# Shaping a nanobody against a bacterial DUF1330 protein

The target, a bacterial DUF1330 domain-containing protein: MSKIYQVVTYLEINDDAALARYAELAGPAISAAGGRFISRGLPVGTQELGQITRTVIIEWDDLDTAKQGFSSPAYKKALSLLGNSAKRDIRYLEAIGHA

The starting nanobody: EVQLVESGGGLVQAGGSLRLFCAASGFVFEYYLMAWLRQAPGKRREWVADIVTRNTTNYADSVKDRFTISRDNAKNTVSLQMNSLKPEDTAIYFCARLANGVSPHEPDLDKRYAYWGQGTQVTVSS

The target site combines a strand (Tyr10 to Ile13), a helix face (Asp16, Leu19, Ala20, Ala23) and a long loop (Leu42 to Arg54). The nanobody's CDR1 loop meets the helix, CDR2 meets the long loop, and CDR3 spans loop and strand. Numbering is sequential along each chain.

All structures and binding effects here are computed, not measured. Each trial swaps binder residues in the baseline, the best design so far; the residues they contact belong to the target.

## The target's loop and strand

Trial 1. Pro104 in CDR3 rests against target Ile52. What does P104Y do?

Prediction: It is predicted to boost binding and enters the baseline. Tyr104 keeps Ile52 and forms a backbone-to-backbone hydrogen bond with Gly50, while binder Ser103 and His105 also engage the target loop. Unlike proline, tyrosine has a backbone NH and can flex, which may allow this closer pairing.

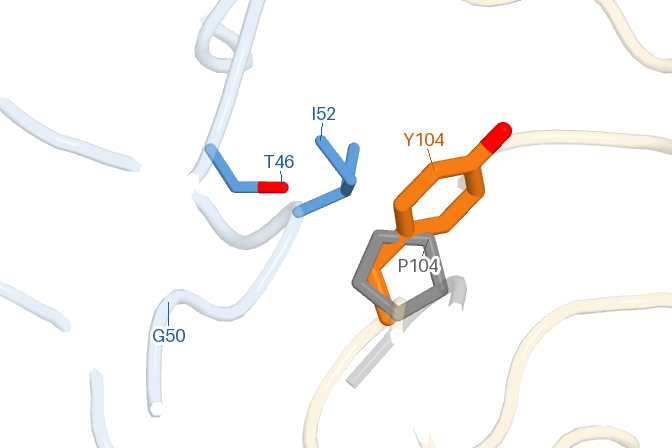
P104Y, with the old side chain gray, the new one orange, and target Thr46, Gly50 and Ile52 blue. Each close-up shows one of several predicted models, with close polar atoms joined by dashes; only those that persist from model to model count as bonds in the text.

Trial 2. Val28 in CDR1 touches target Asp16 and bonds to it through its backbone; Asn100 in CDR3 hydrogen-bonds to Ile13's backbone. How do V28I and N100M fare?

Prediction: Predicted binding is stronger, and both are kept. Ile28 additionally reaches Leu19 and Ala20, while Met100 lies against Tyr10, Glu12, Ile13 and Thr53. Broader packing probably outweighs the lost Asn100 bond, though neither swap is isolated. Binder Tyr31 also gains a hydrogen bond to Arg54.

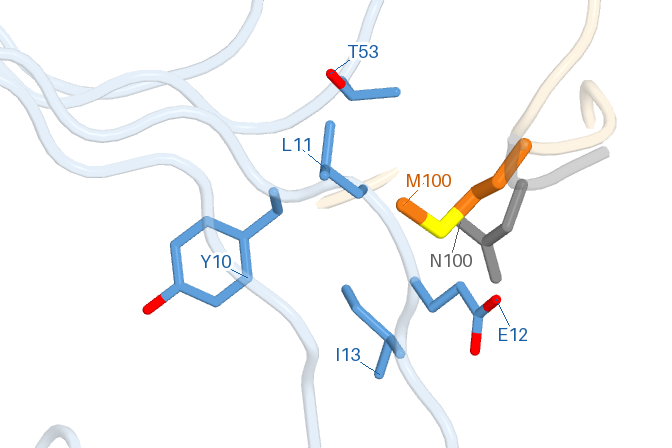
N100M beside target Tyr10, Glu12, Ile13 and Thr53.

Trial 3. Phe27 in CDR1 contacts target Asp16, and Thr56 in CDR2 contacts Val44. What follows from F27I and T56Y?

Prediction: The pair is predicted to bind better and is carried forward. Both positions keep their partners, and binder Tyr32 picks up Ile13. A ring may cover Val44 better than threonine does, but either swap could be responsible.

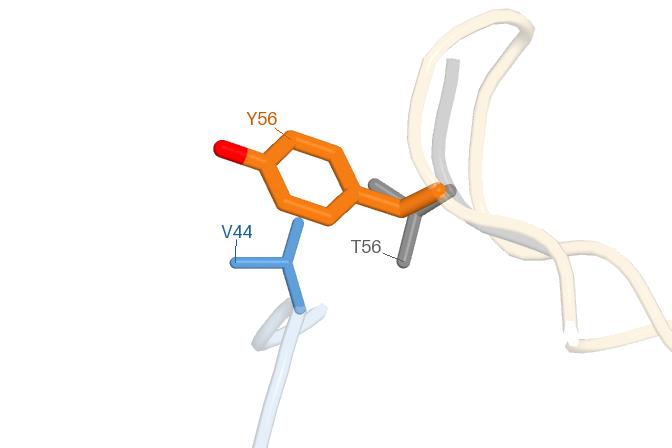
T56Y beside target Val44.

Trial 4. Tyr56 sits on target Val44, while His105 in CDR3 grazes Thr46. What about Y56F with H105L?

Prediction: Predicted binding is about the same, so the baseline stands. Phe56 adds Gly45 and Ile52, Leu105 has no stable partner, and binder Gly101 loses its bond to Gln51. Gains and losses may cancel.

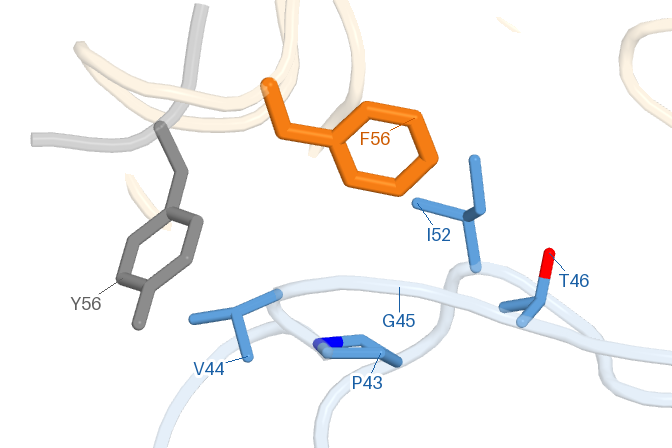
Y56F near target Val44, Gly45 and Ile52.

Trial 5. Tyr56 and Tyr104 cover target Val44 and Ile52, respectively. What happens with Y56I and Y104L?

Prediction: They are predicted to diminish binding and are dropped. Ile56 still meets Val44, but Leu104 only skims Ile52, suggesting that smaller side chains cover this loop less well.

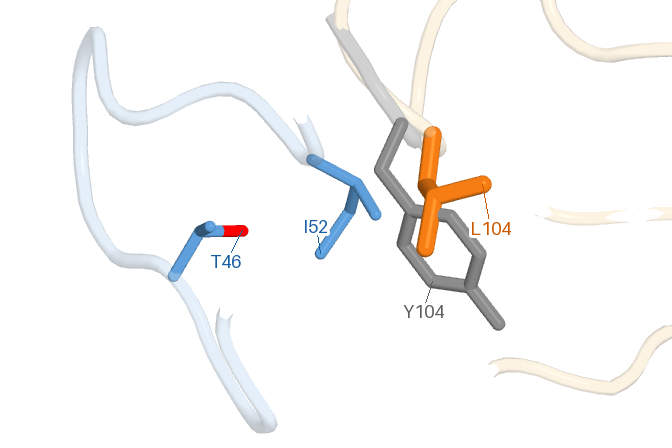
Y104L near target Thr46 and Ile52.

## CDR1 and the start of CDR3

Trial 6. Ile28 lies on the target helix, Glu30 brushes Leu42, and Met100 spans the strand and Thr53. How do I28T, E30F and M100V fare?

Prediction: Predicted binding is far weaker, and the baseline holds. Thr28 retains only Asp16, Val100 retains only Glu12, and Phe30 makes just glancing contact. Lost packing at 28 and 100 is a plausible cause, alongside binder Tyr31's lost bond to Arg54.

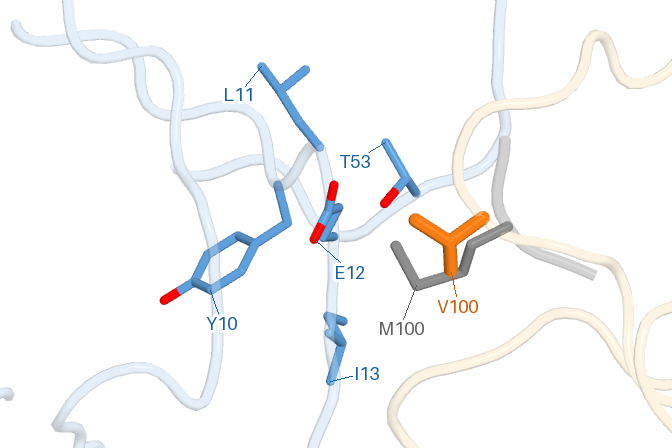
M100V beside target Tyr10, Glu12, Ile13 and Thr53.

Trial 7. Val102 in CDR3 just reaches target Gln51. What does V102T do?

Prediction: Predicted binding is essentially unchanged, and valine stays. Threonine, similar in shape but polar, makes the same faint contact, so this side chain probably contributes little.

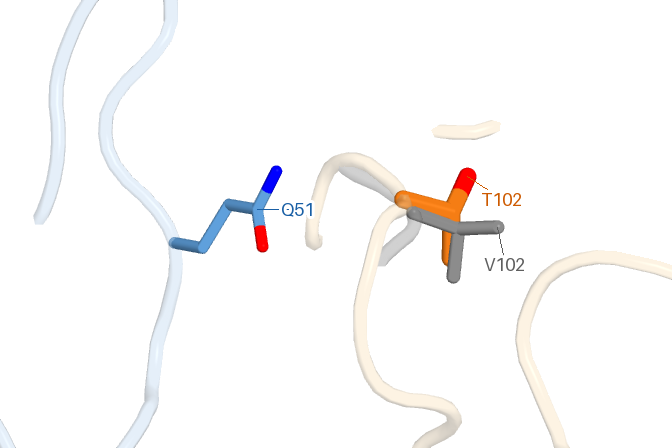
V102T beside target Gln51.

Trial 8. Tyr31 contacts target Leu19 and hydrogen-bonds to Arg54; Tyr32 contacts Ile13 and hydrogen-bonds to Asp16. What follows from Y31V and Y32L?

Prediction: This variant is predicted to bind far worse and is discarded. It cannot be placed reliably on the target. Both rings and both hydroxyls are gone, suggesting that at least one tyrosine anchors CDR1.

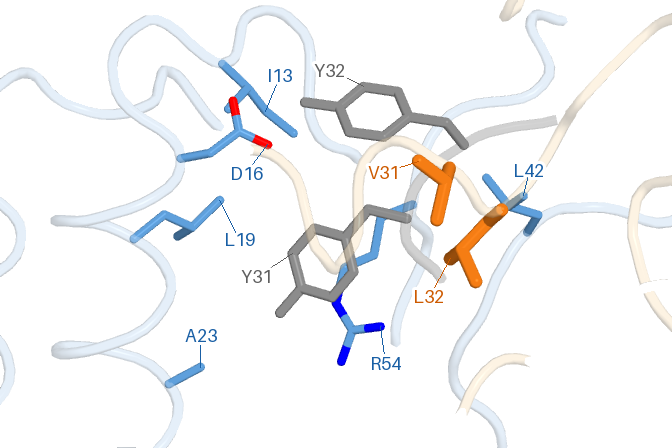
Y31V and Y32L laid onto the baseline pose, near target Ile13, Asp16, Leu19 and Arg54.

Trial 9. Gly26 in CDR1 lightly touches target Asp16, as Val102 does Gln51. What about G26E with V102N?

Prediction: The pair is predicted to bind much more weakly, and neither is kept. Asn102 still grazes Gln51, Glu26 finds no lasting partner, and binder Ile28 loses its backbone bond to Asp16. Glutamate might repel Asp16 or disturb a bend that glycine permits.

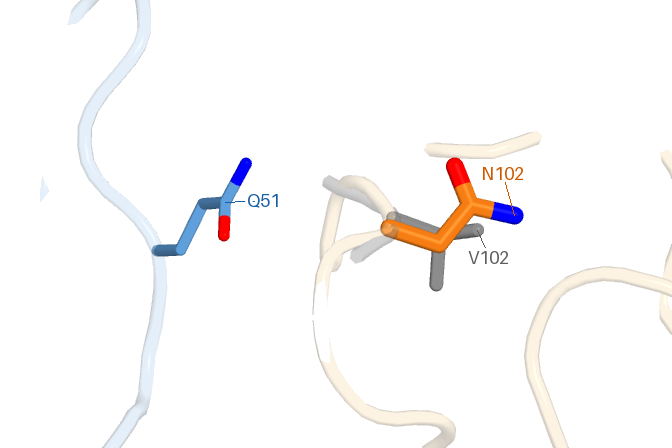
V102N beside target Gln51.

Trial 10. Met100 covers the target strand and Thr53, and Gly101's backbone bonds to Gln51. How do M100H and G101T fare?

Prediction: Predicted binding is weaker, leaving the baseline in place. His100 keeps Ile13 and Thr53 but loses Tyr10 and Glu12; Thr101 loses the Gln51 bond. This stretch may need the flexibility of methionine and glycine.

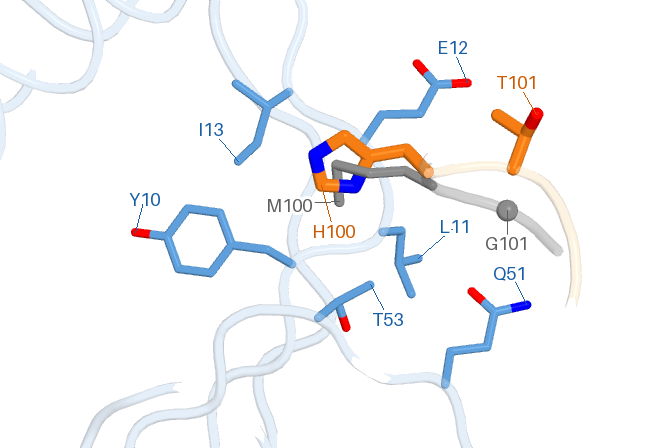
M100H and G101T near target Tyr10 to Ile13, Gln51 and Thr53.

## Around target Ile52

Trial 11. Tyr56 meets target Val44, Val102 brushes Gln51, and Tyr104 meets Ile52. What do Y56I, V102N and Y104L do?

Prediction: They are predicted to diminish binding and are dropped. All three contacts persist, but binder Gly101's bond to Gln51 disappears, which may contribute. The decline is smaller than in trial 9, which shares V102N, hinting that G26E matters there.

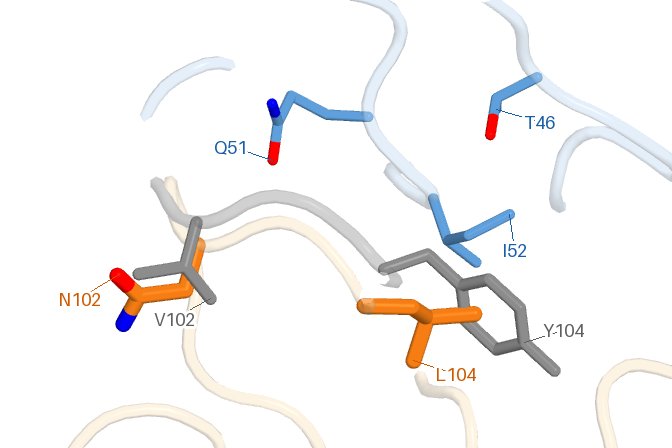
Y104L and V102N near target Thr46, Gln51 and Ile52.

Trial 12. Binder Val52 in CDR2 contacts target Leu42 and Val44, Val102 grazes Gln51, and Tyr104 covers target Ile52. What about V52L, V102Q and Y104M?

Prediction: The variant is predicted to bind worse, so the baseline stays. Leu52 trades Leu42 for target Ile52, Gln102 has no regular contact, and Met104 keeps Ile52. Binder Gly101's bond is lost again; that or the missing ring could account for the decline.

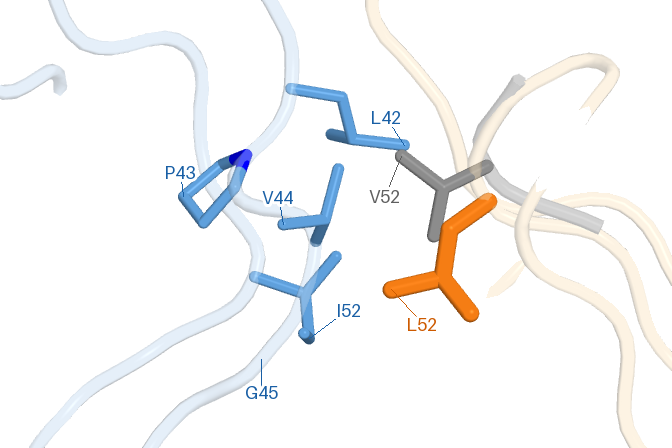
V52L near target Leu42, Val44 and Ile52.

Trial 13. Tyr56 and Tyr104 rest on target Val44 and Ile52. What follows from Y56F and Y104W?

Prediction: Predicted binding is weaker, and both tyrosines stay. The contacts survive and Trp104 adds a hydrogen bond to Thr46, so they do not explain the result. Since Y56F also appears in the neutral trial 4, tryptophan's bulk is a possible cause.

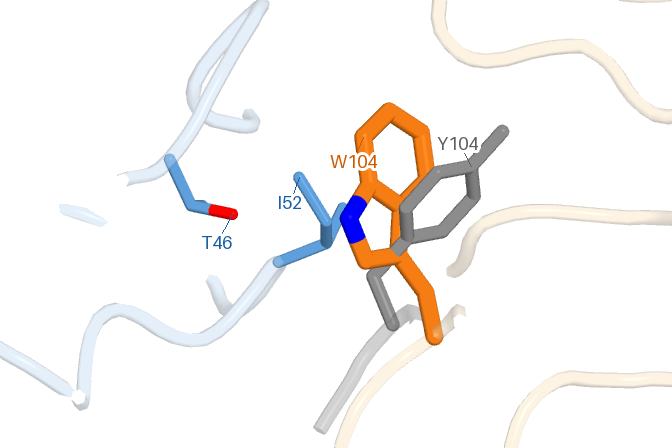
Y104W near target Thr46 and Ile52.

Trial 14. Tyr32 engages target Ile13 and Asp16, Leu33 touches Ile52, and Gly101 bonds to Gln51. How do Y32A, L33H and G101Y fare?

Prediction: They are predicted to diminish binding sharply and are discarded. No dependable pose emerges. A lost ring, a polar group beside target Ile52 and crowding at 101 could each contribute.

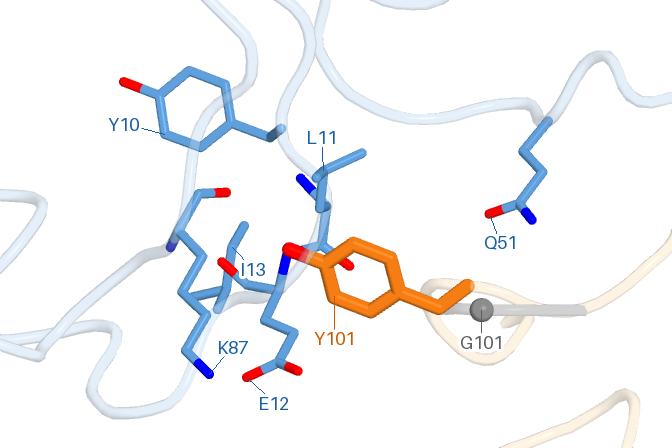
G101Y laid onto the baseline pose, near target Tyr10 to Ile13, Gln51 and Lys87.

Trial 15. Asn55 in CDR2 and Ser103 in CDR3 lack stable contacts, while Leu98 in CDR3 touches target Ile52. What do N55G, L98M and S103P do?

Prediction: The variant is predicted to bind more tightly and becomes the baseline. Gly55 has no steady partner, Met98 keeps Ile52, and Pro103 settles against Leu49. Binder Tyr104 adds Thr46 and recovers its Gly50 backbone bond, absent from the preceding baseline. Proline may steady CDR3, though the three swaps share the credit.

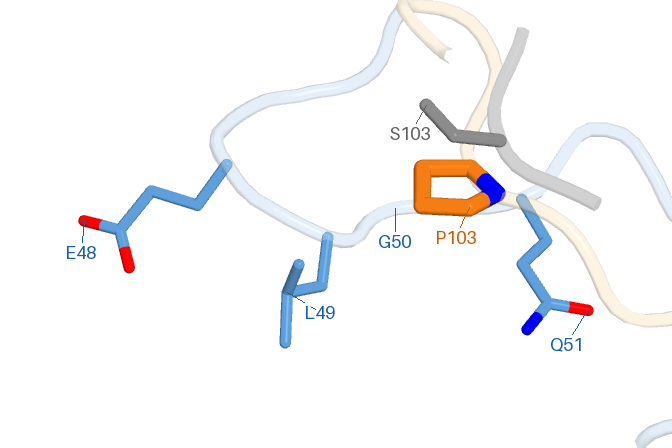
S103P beside target Glu48, Leu49, Gly50 and Gln51.

## Beside target Leu19 and Arg54

Trial 16. Tyr31 lies against target Leu19 and Arg54. What does Y31P do?

Prediction: Predicted binding is far weaker, with no reliable placement, and tyrosine stays. Proline removes the aromatic ring and may also distort CDR1.

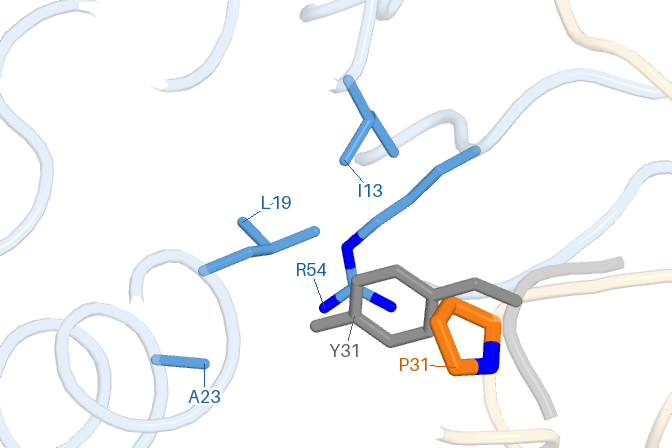
Y31P laid onto the baseline pose, near target Leu19, Ala23 and Arg54.

Trial 17. Ile27 now only skims target Asp16, and Tyr31 contacts Leu19 and Arg54. What about I27F with Y31F?

Prediction: The pair is predicted to bind worse and is not kept. The contacts are unchanged and offer no explanation. Either losing the hydroxyl or undoing trial 3's F27I could matter.

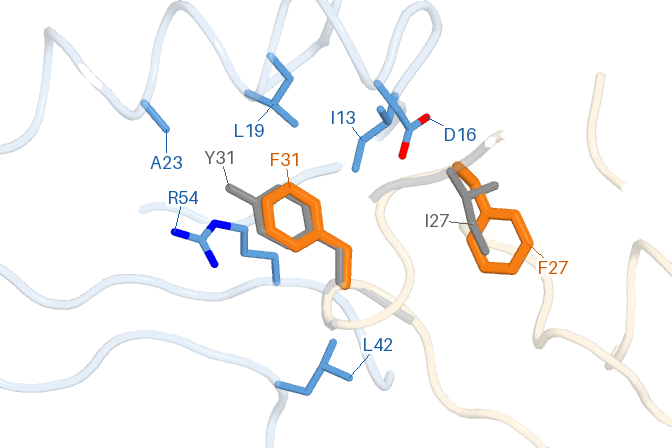
Y31F and I27F near target Asp16, Leu19 and Arg54.

## The whole interface

The best design comes from trial 15 and carries F27I, V28I, N55G, T56Y, L98M, N100M, S103P and P104Y. It is predicted to bind far better than the start, with moderate confidence in the modelled interface.

Its sequence: EVQLVESGGGLVQAGGSLRLFCAASGIIFEYYLMAWLRQAPGKRREWVADIVTRGYTNYADSVKDRFTISRDNAKNTVSLQMNSLKPEDTAIYFCARMAMGVPYHEPDLDKRYAYWGQGTQVTVSS

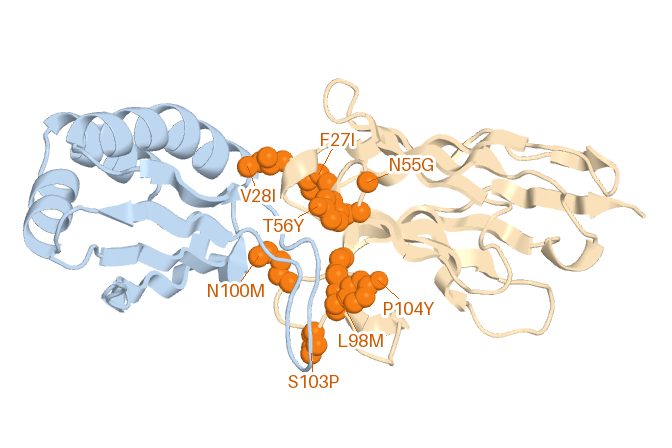
The final complex, with the target pale blue, the binder pale orange and changed side chains as orange spheres.

In CDR1, the predictions favor Ile28 along the target helix, Tyr31 against target Leu19 and Arg54, and Tyr32 bonding to target Asp16. In CDR3, they favor long, flexible Met100 across the strand and Gly101 bonding to target Gln51. The target loop appears to suit hydrophobic cover: an aromatic ring at binder position 56 on Val44, binder Pro103 on Leu49, and binder Leu33, Met98 and Tyr104 around Ile52.

Although most swaps are tested in groups, the predictions argue against removing the rings at binder positions 31 and 32, shortening 28 or 100, enlarging Gly26 or Gly101, and replacing Tyr104 with leucine, methionine or tryptophan.